Interviewer: The target is a type II toxin-antitoxin system Phd/YefM family antitoxin from Deinococcus.

Target sequence: MTTKLRSSSRKETTPTLSASEARSNFNDLVNRVQYGGERVTVTRQGKPAAVMISVADLELLERLEDRLWGDLALERLEEEKRSGTARIDWQDLKRDLGL

Starting binder sequence: SIEREAAAFARRLRRASETKSPEELLRMVVEFVDEHGGDAGEPVLIVLGESNPRLKEQLVDAVRAARQ

Modelled complex:
């Protein structure tokens, strides 16, 4: 069993690997992210460059983004109703396209 | 809500734009509106205006081309 001293010393930060470490240990990296729930930062020349997250984490992020953009759209639509802004007639467009 | 569904749809349009023409994307929007009702297209355009303005421009241009 290998000691994970780097992980222990970074209890308050995300796990981090250099690009060369990530390349050399790619299968372990994927397992840590997929099964261990880790979010692993990959560095290049000592600077954060990317973060590997699970498919589940990406799906969560997309749901949160959809909520935020949906809330914005609701706010903007209320503003447009008050202003009377011209809109596309989608039913006329559907007929014009032969759909 | 329809606004959240429109946001998810806008994300799908962005991915589809990598391989599909503006005309194909416009057909996708018309189908979305047909499925969800007459106001559904506006939240899609609002989301695109904030999240992907270039794609919004391409769709608006496709609408103009279809009406000429």
């Amino acid at each position: 069993m290998t000691t994970k001293l780097r992980s222990s010393s970074r209890k308050e930060t995300t796990p981090t690997l250099s690009a060369s470490e990530a390349r050399s240990n790619f299968n372990d990296l994927v397992n840590r992210v997929q099964y261990g729930g880790e979010r692993v930062t990959v560095t290049r020349q000592g600077k954060p460059a990317a973060v590997m997250i699970s498919v589940a984490d990406l799906e969560l992020l997309e749901r949160l983004e959809d909520r935020l953009w949906g809330d914005l759209a609701l706010e903007r639509l209320e503003e447009e109703k008050r202003s009377g802004t011209a809109r596309i007639d989608w039913q006329d467009l559907k007929r014009d396209l032969g759909l | 809500s329809i606004e959240r569904e429109a946001a998810a749809f806008a994300r799908r349009l962005r991915r589809a734009s990598e391989t599909k023409s503006p005309e194909e994307l416009l057909r996708m929007v018309v189908e979305f509106v047909d499925e969800h009702g007459g106001d559904a297209g506006e939240p899609v355009l609002i989301v695109l205006g904030e999240s992907n303005p270039r794609l919004k421009e391409q769709l608006v241009d496709a609408v103009r081309a279809a009406r000429q």

Designer: Every structure and binding outcome here is computed, not measured.

Interviewer: Claim: the R11T+A66D mutant binds better than the incumbent, our best design so far, which for now is the starting binder. Agree or disagree?

Designer: Disagree; it is predicted to bind far worse. In the incumbent, binder R11 on helix 1 forms salt bridges with target E62 and D66, while binder A66 on helix 4 rests against target L97. Threonine gives up the positive charge, and aspartate brings a negative one toward a leucine. Either could hurt, but the mutant has no reliable modelled placement to inspect.

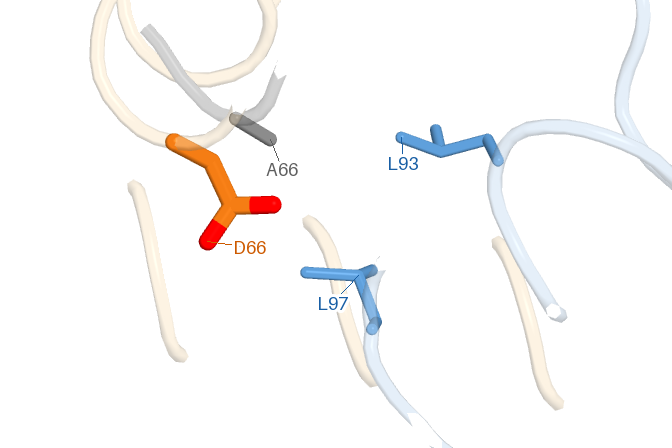
Replacement A66D near target L93 and L97, with the old side chain gray, the new one orange and target residues blue. In every panel, a dashed line is a polar contact in that particular model; the text counts only contacts that most of the models share.

Interviewer: What happens to binding with R4Q+I46K?

Designer: It likely falls sharply. Binder R4 pairs with target D71, and I46 on helix 3 lies against target A73, R76 and L77. Lysine would bring charge into that largely nonpolar contact, beside an arginine. That is a plausible cause, though the complex is too uncertain to read and R4Q may contribute.

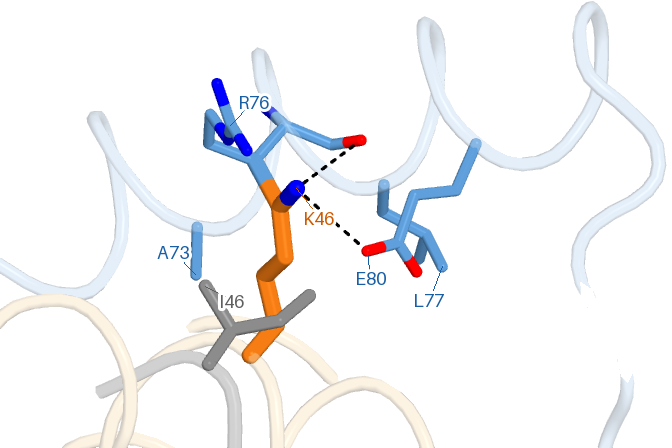
Replacement I46K with target A73, R76, L77 and E80.

Interviewer: Tell me whether E3A leaves binding better or worse than the incumbent's.

Designer: Neither; predicted binding is about equal. Binder E3 lies along target G70, A73 and L74, none of which can pair with its charge. Alanine still reaches G70 and L74, so the rest of the glutamate seems to add little.

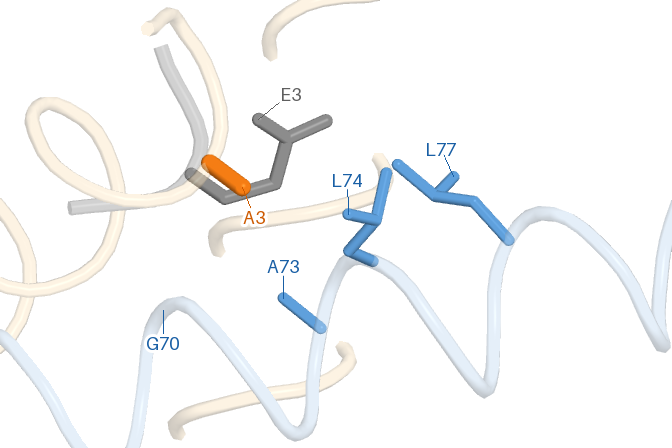
Replacement E3A beside target G70, A73, L74 and L77.

Interviewer: Compared with the incumbent, does R4E improve binding?

Designer: No, modelled binding is on a par. Binder R4 has a salt bridge to target D71 but also sits against the like-charged target R67. Glutamate gives up D71 and pairs with R67 instead. With both charges nearby, reversing the sign appears to trade one partner for another.

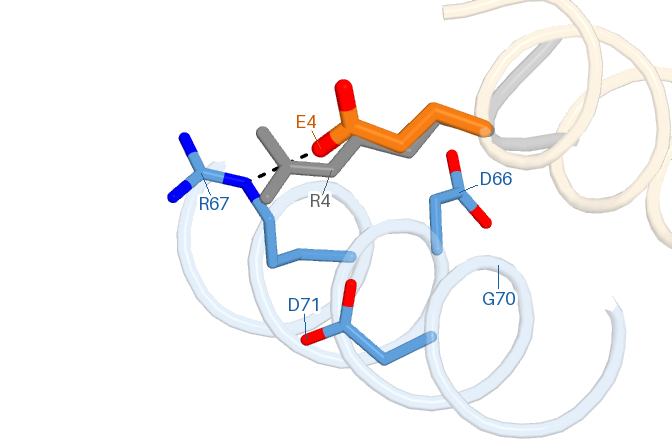
Replacement R4E among target D66, R67, G70 and D71.

Interviewer: Estimate whether R4M improves, impairs or maintains binding.

Designer: It likely maintains it. Methionine keeps the contact with target R67 and sheds both the attraction to D71 and the repulsion from R67. Positive, negative and neutral side chains all fare alike, which suggests that charge matters little at binder position 4.

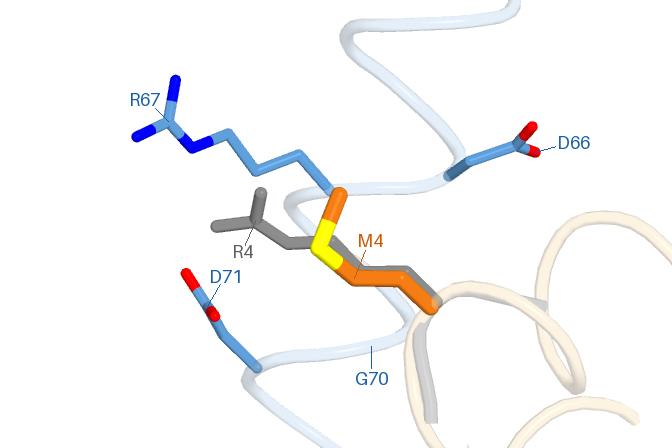
Replacement R4M with target D66, R67, G70 and D71.

Interviewer: We are deciding which designs to keep. Should V47I bind worse than the incumbent?

Designer: No, it is expected to bind better. Binder V47 on helix 3 touches target W69. Isoleucine holds that contact and extends to target A73. Its extra carbon probably fills nonpolar space while preserving valine's branched shape. This mutant becomes the incumbent.

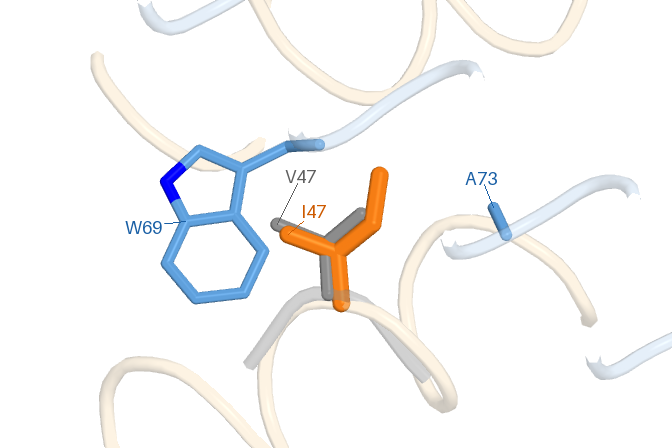
Replacement V47I against target W69 and A73.

Interviewer: Claim: the E42D mutant is a better binder than the incumbent. Agree or disagree?

Designer: Disagree; the prediction is about equal. Binder E42 touches target L77 and R87, close to the like-charged E80. The shorter aspartate avoids E80, forms a salt bridge with R87 and hydrogen-bonds to target W90. However, binder R15 loses its salt bridge to target E62, and binder V30 loses touch with target L93. Gains and losses may cancel, and the incumbent stays.

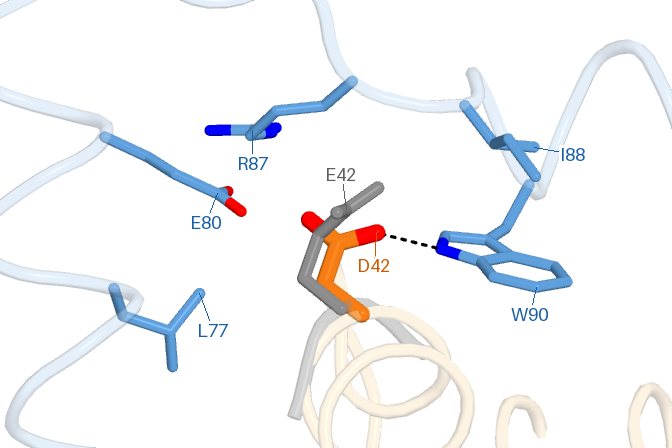
Replacement E42D near target L77, E80, R87, I88 and W90.

Interviewer: What happens to binding with E42K+E50R?

Designer: It likely drops a long way, and no trustworthy arrangement of the complex emerges. In the incumbent, binder E42 lies by target R87, while E50 touches target W69 and L72 and pairs with R76. Both replacements would face an arginine with positive charge. Repulsion is a reasonable inference, though their shares cannot be separated.

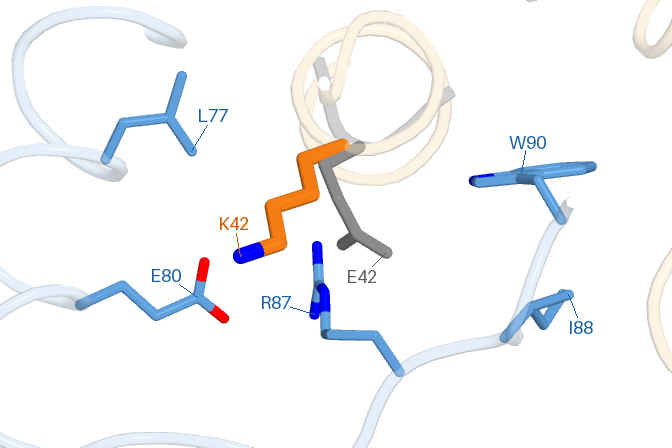
Replacement E42K with target L77, E80, R87, I88 and W90.

Interviewer: Tell me whether R11L+D39I leaves binding better or worse.

Designer: Far worse, by prediction, with no dependable binding geometry. Leucine cannot make binder R11's salt bridges to target E62 and D66, nor can isoleucine make binder D39's to target R87. Both mutants lacking R11 fare badly, which hints that it matters, but each carries a second replacement.

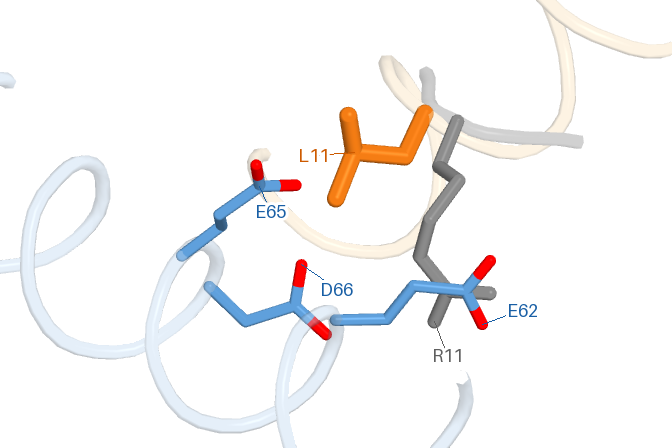
Replacement R11L facing target E62, E65 and D66.

Interviewer: Compared with the incumbent, does V33A+E42D improve binding?

Designer: Yes, computed binding improves. On helix 2, alanine at 33 touches target W90 as valine did, and binder V30 now reaches that ring too. Binder D42 again pairs with target R87 and hydrogen-bonds to W90. Since E42D alone makes no clear difference, V33A seems to tip the balance, alone or in cooperation with it, perhaps by letting the tryptophan settle closer. Both replacements enter the incumbent.

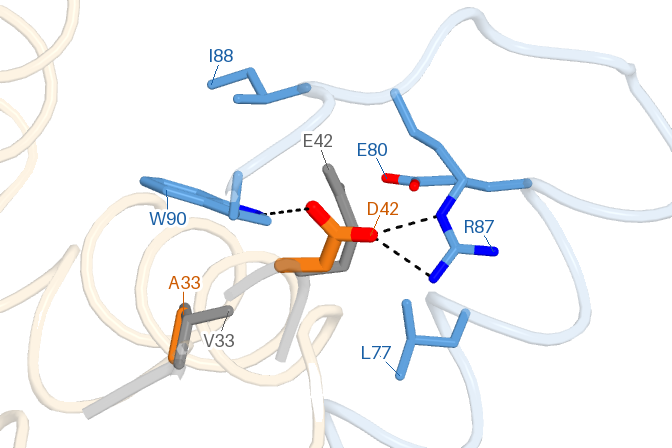
Replacements E42D and V33A with target L77, E80, R87, I88 and W90.

Interviewer: Estimate whether V29F+A33L improves, impairs or maintains binding.

Designer: It likely maintains it. Phenylalanine at 29 keeps valine's contact with target W90, while leucine at 33 only grazes W90, L97 and L99. Binder V30 loses target W90 and L93, and R27 loses target L99. In exchange, binder D42, V63 and R67 come up against target W90, L97 and D96, respectively. The added bulk seems to redistribute contacts, so a small residue at 33 is not the only workable arrangement.

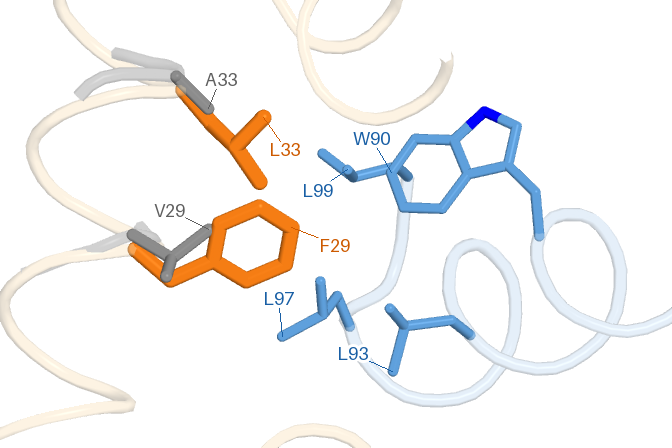
Replacements V29F and A33L near target W90, L93, L97 and L99, with the old binder laid onto the new pose.

Interviewer: In choosing what to keep, should we expect E3I+I46E to bind worse than the incumbent?

Designer: Yes, the prediction is worse. Isoleucine at 3 retains only target G70, losing A73 and L74. Glutamate at 46 still touches target A73 and L77, but leaves R76 and sits near the like-charged E80. Binder I47 gains target G70, while A7 loses target W69. Since position 3 tolerates alanine, I suspect the charge at 46, though neither replacement is isolated.

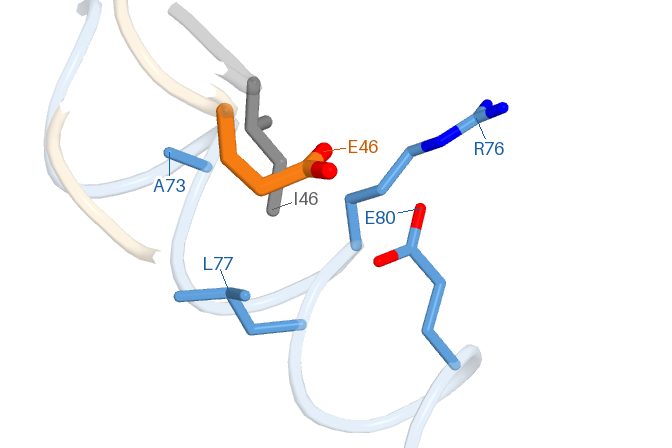
Replacement I46E beside target A73, R76, L77 and E80.

Interviewer: Claim: the A8N+D42W mutant binds better than the incumbent. Agree or disagree?

Designer: Disagree; it is modelled as much weaker. Binder A8 hardly reaches target D66, and asparagine adds a hydrogen bond to it. Tryptophan at 42 spreads over target L77, E80, R87, I88 and W90, but forfeits aspartate's salt bridge and hydrogen bond. Binder P43 also loses target L77, while V30 gains target L97. A bulky ring may suit this charged spot poorly despite its broad contact, although A8N could share responsibility.

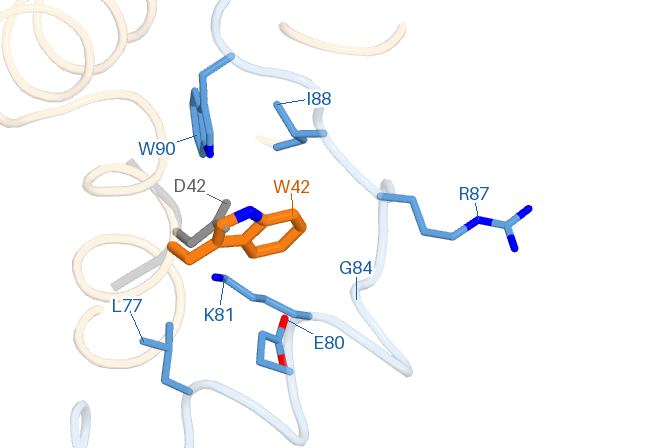
Replacement D42W among target L77, E80, K81, G84, R87, I88 and W90.

Interviewer: What happens to binding with R67E?

Designer: It likely stays put. Binder R67 on helix 4 has a salt bridge to target D96, and glutamate is left only just touching that residue. The pair seems dispensable, perhaps because water competes well for both charges. The incumbent keeps its arginine.

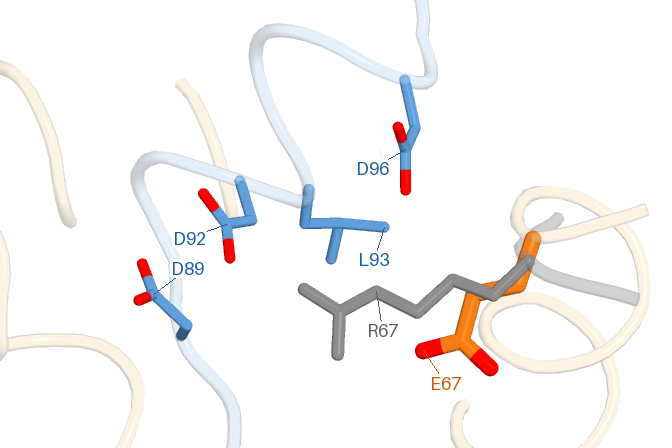
Replacement R67E near target D89, D92, L93 and D96.

Interviewer: Tell me whether E3F leaves binding better or worse.

Designer: Neither; it is predicted to be about level. Phenylalanine keeps the glutamate's contacts with target G70, A73 and L74 and adds L77, but binder P43 loses L77. The ring may simply take over a surface that the binder already covers.

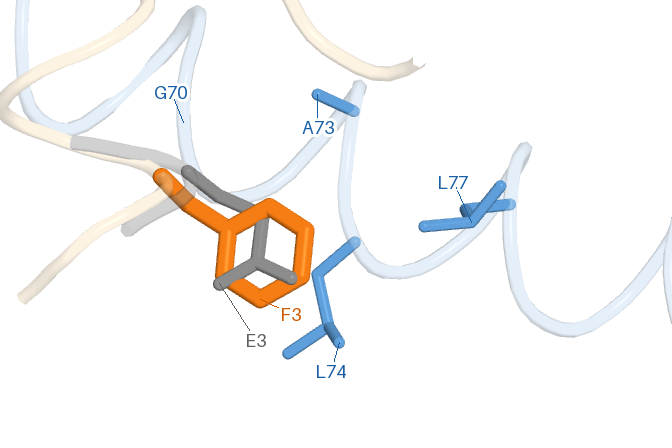
Replacement E3F along target G70, A73, L74 and L77.

Interviewer: Compared with the incumbent, does V30G improve binding?

Designer: No, predicted binding declines. Binder V30 nestles among target W90, L93, K94 and L99, whereas glycine merely brushes K94. The salt bridge from binder R67 to target D96 also goes, but that appears expendable. The likelier costs are the lost nonpolar packing and glycine's tendency to loosen a helix.

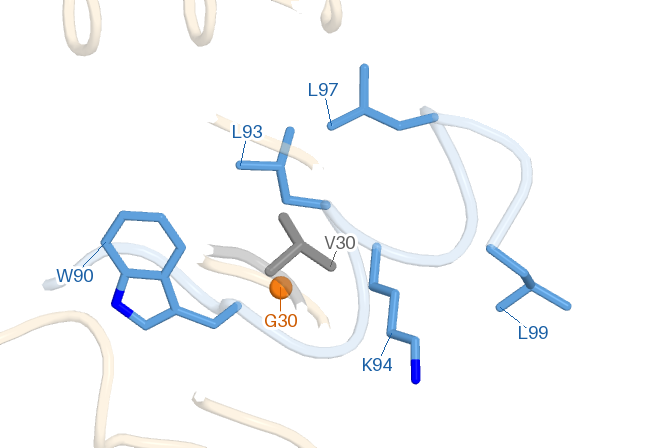
Replacement V30G with target W90, L93, K94, L97 and L99.

Interviewer: Estimate whether E3L+D34V improves, impairs or maintains binding.

Designer: It likely maintains it. Leucine at 3 touches target G70 and L74 but not A73, just as alanine does. Valine at 34 gives up the aspartate's salt bridge to target K94, yet still leans on that lysine and adds target Q91. Either the charge pair contributes little or the new packing makes up for it.

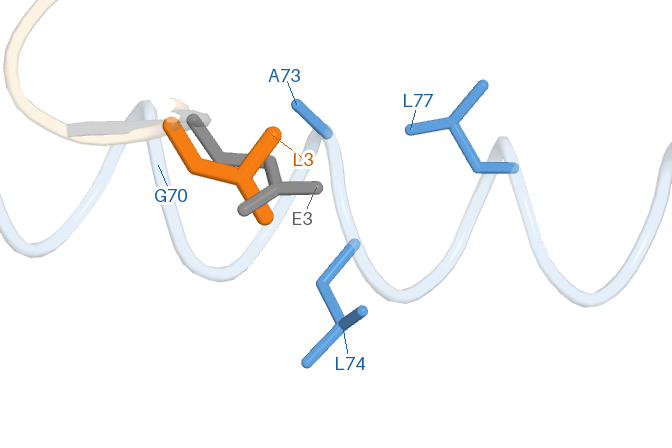
Replacement E3L beside target G70, A73, L74 and L77.

Interviewer: As we decide what to keep, should P43M bind worse than the incumbent?

Designer: No, it is predicted to bind better. Binder P43 on helix 3 touches only target L77, while methionine stretches across A73, L74 and L77. Binder E3 yields A73 and lies near the like-charged target D71. Further away, binder V30 gains target L97, and D34 hydrogen-bonds to target Q91. A flexible nonpolar chain probably suits this patch, and removing proline may also steady the helix. The mutant becomes the incumbent.

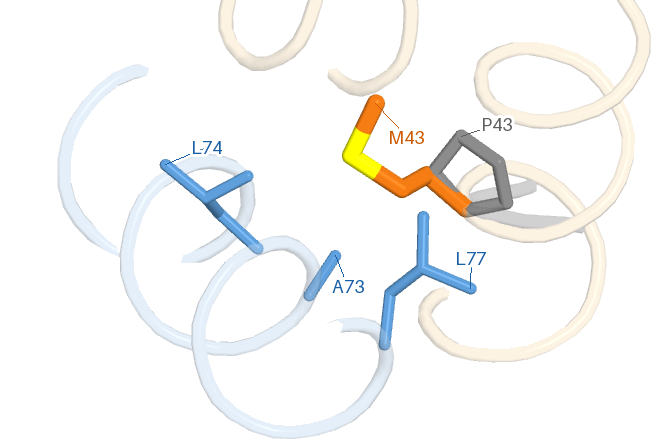
Replacement P43M against target A73, L74 and L77.

Interviewer: Claim: the I47F mutant is a better binder than the incumbent. Agree or disagree?

Designer: Disagree; its computed binding is far worse. Phenylalanine keeps isoleucine's contact with target W69 but loses A73. Binder A7 and S51 both come off W69, and L45 comes off target I88, although binder A66 gains target L97. The ring is probably too large here and pushes neighbouring contacts apart. Valine seems a little short, and isoleucine fits best of the three.

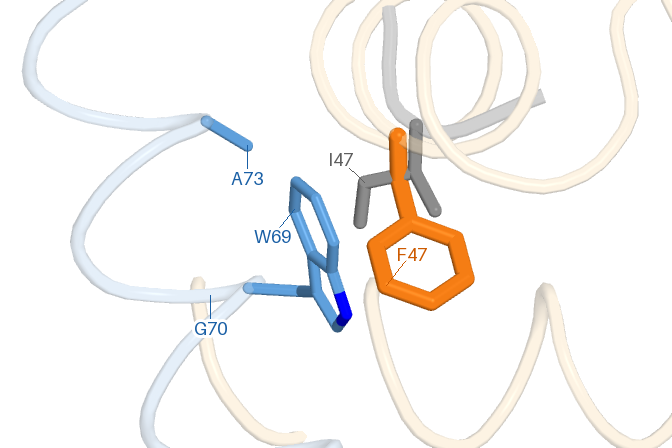
Replacement I47F with target W69, G70 and A73.

Interviewer: Which design comes out best overall?

Designer: The one carrying V33A+E42D+P43M+V47I. It is predicted to bind far better than the starting binder, and its interface is modelled with confidence.

Final sequence: SIEREAAAFARRLRRASETKSPEELLRMVVEFADEHGGDAGDMVLIILGESNPRLKEQLVDAVRAARQ

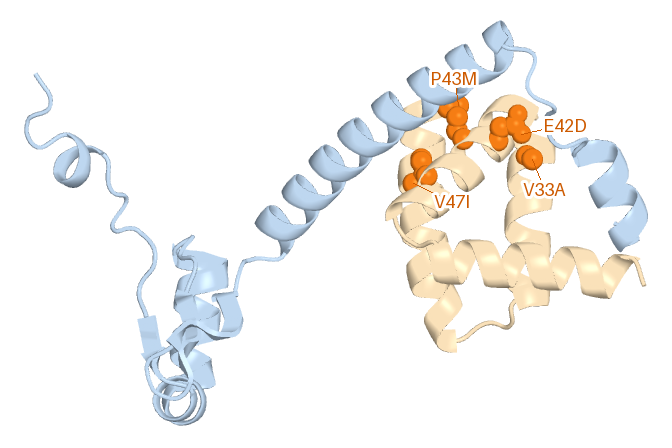
The whole final complex, with the target pale blue, the binder pale orange and side chains that differ from the start as orange spheres.

Interviewer: What does this target want from a binder?

Designer: The predictions favor well-fitted nonpolar side chains on two patches. Along target W69, A73, L74 and L77, they favor binder M43, I47 and probably I46. Around target W90, L93, L97 and L99, they favor keeping binder V30, with alanine at 33 when aspartate is at 42.

They also appear to favor complementary charges around those patches: binder R11 facing target E62 and D66, D39 and D42 facing target R87, and E50 facing target R76. That evidence comes from paired replacements, so each individual role is less certain. Binder positions 3, 4, 34 and 67 look tolerant, even where a salt bridge is lost.

The predictions argue against phenylalanine at 47 and glycine at 30. More tentatively, they argue against charge at 46, tryptophan at 42, removing R11, and positive side chains facing target R76 or R87. A larger side chain seems to help when it fits the available space and extends the surface the binder covers.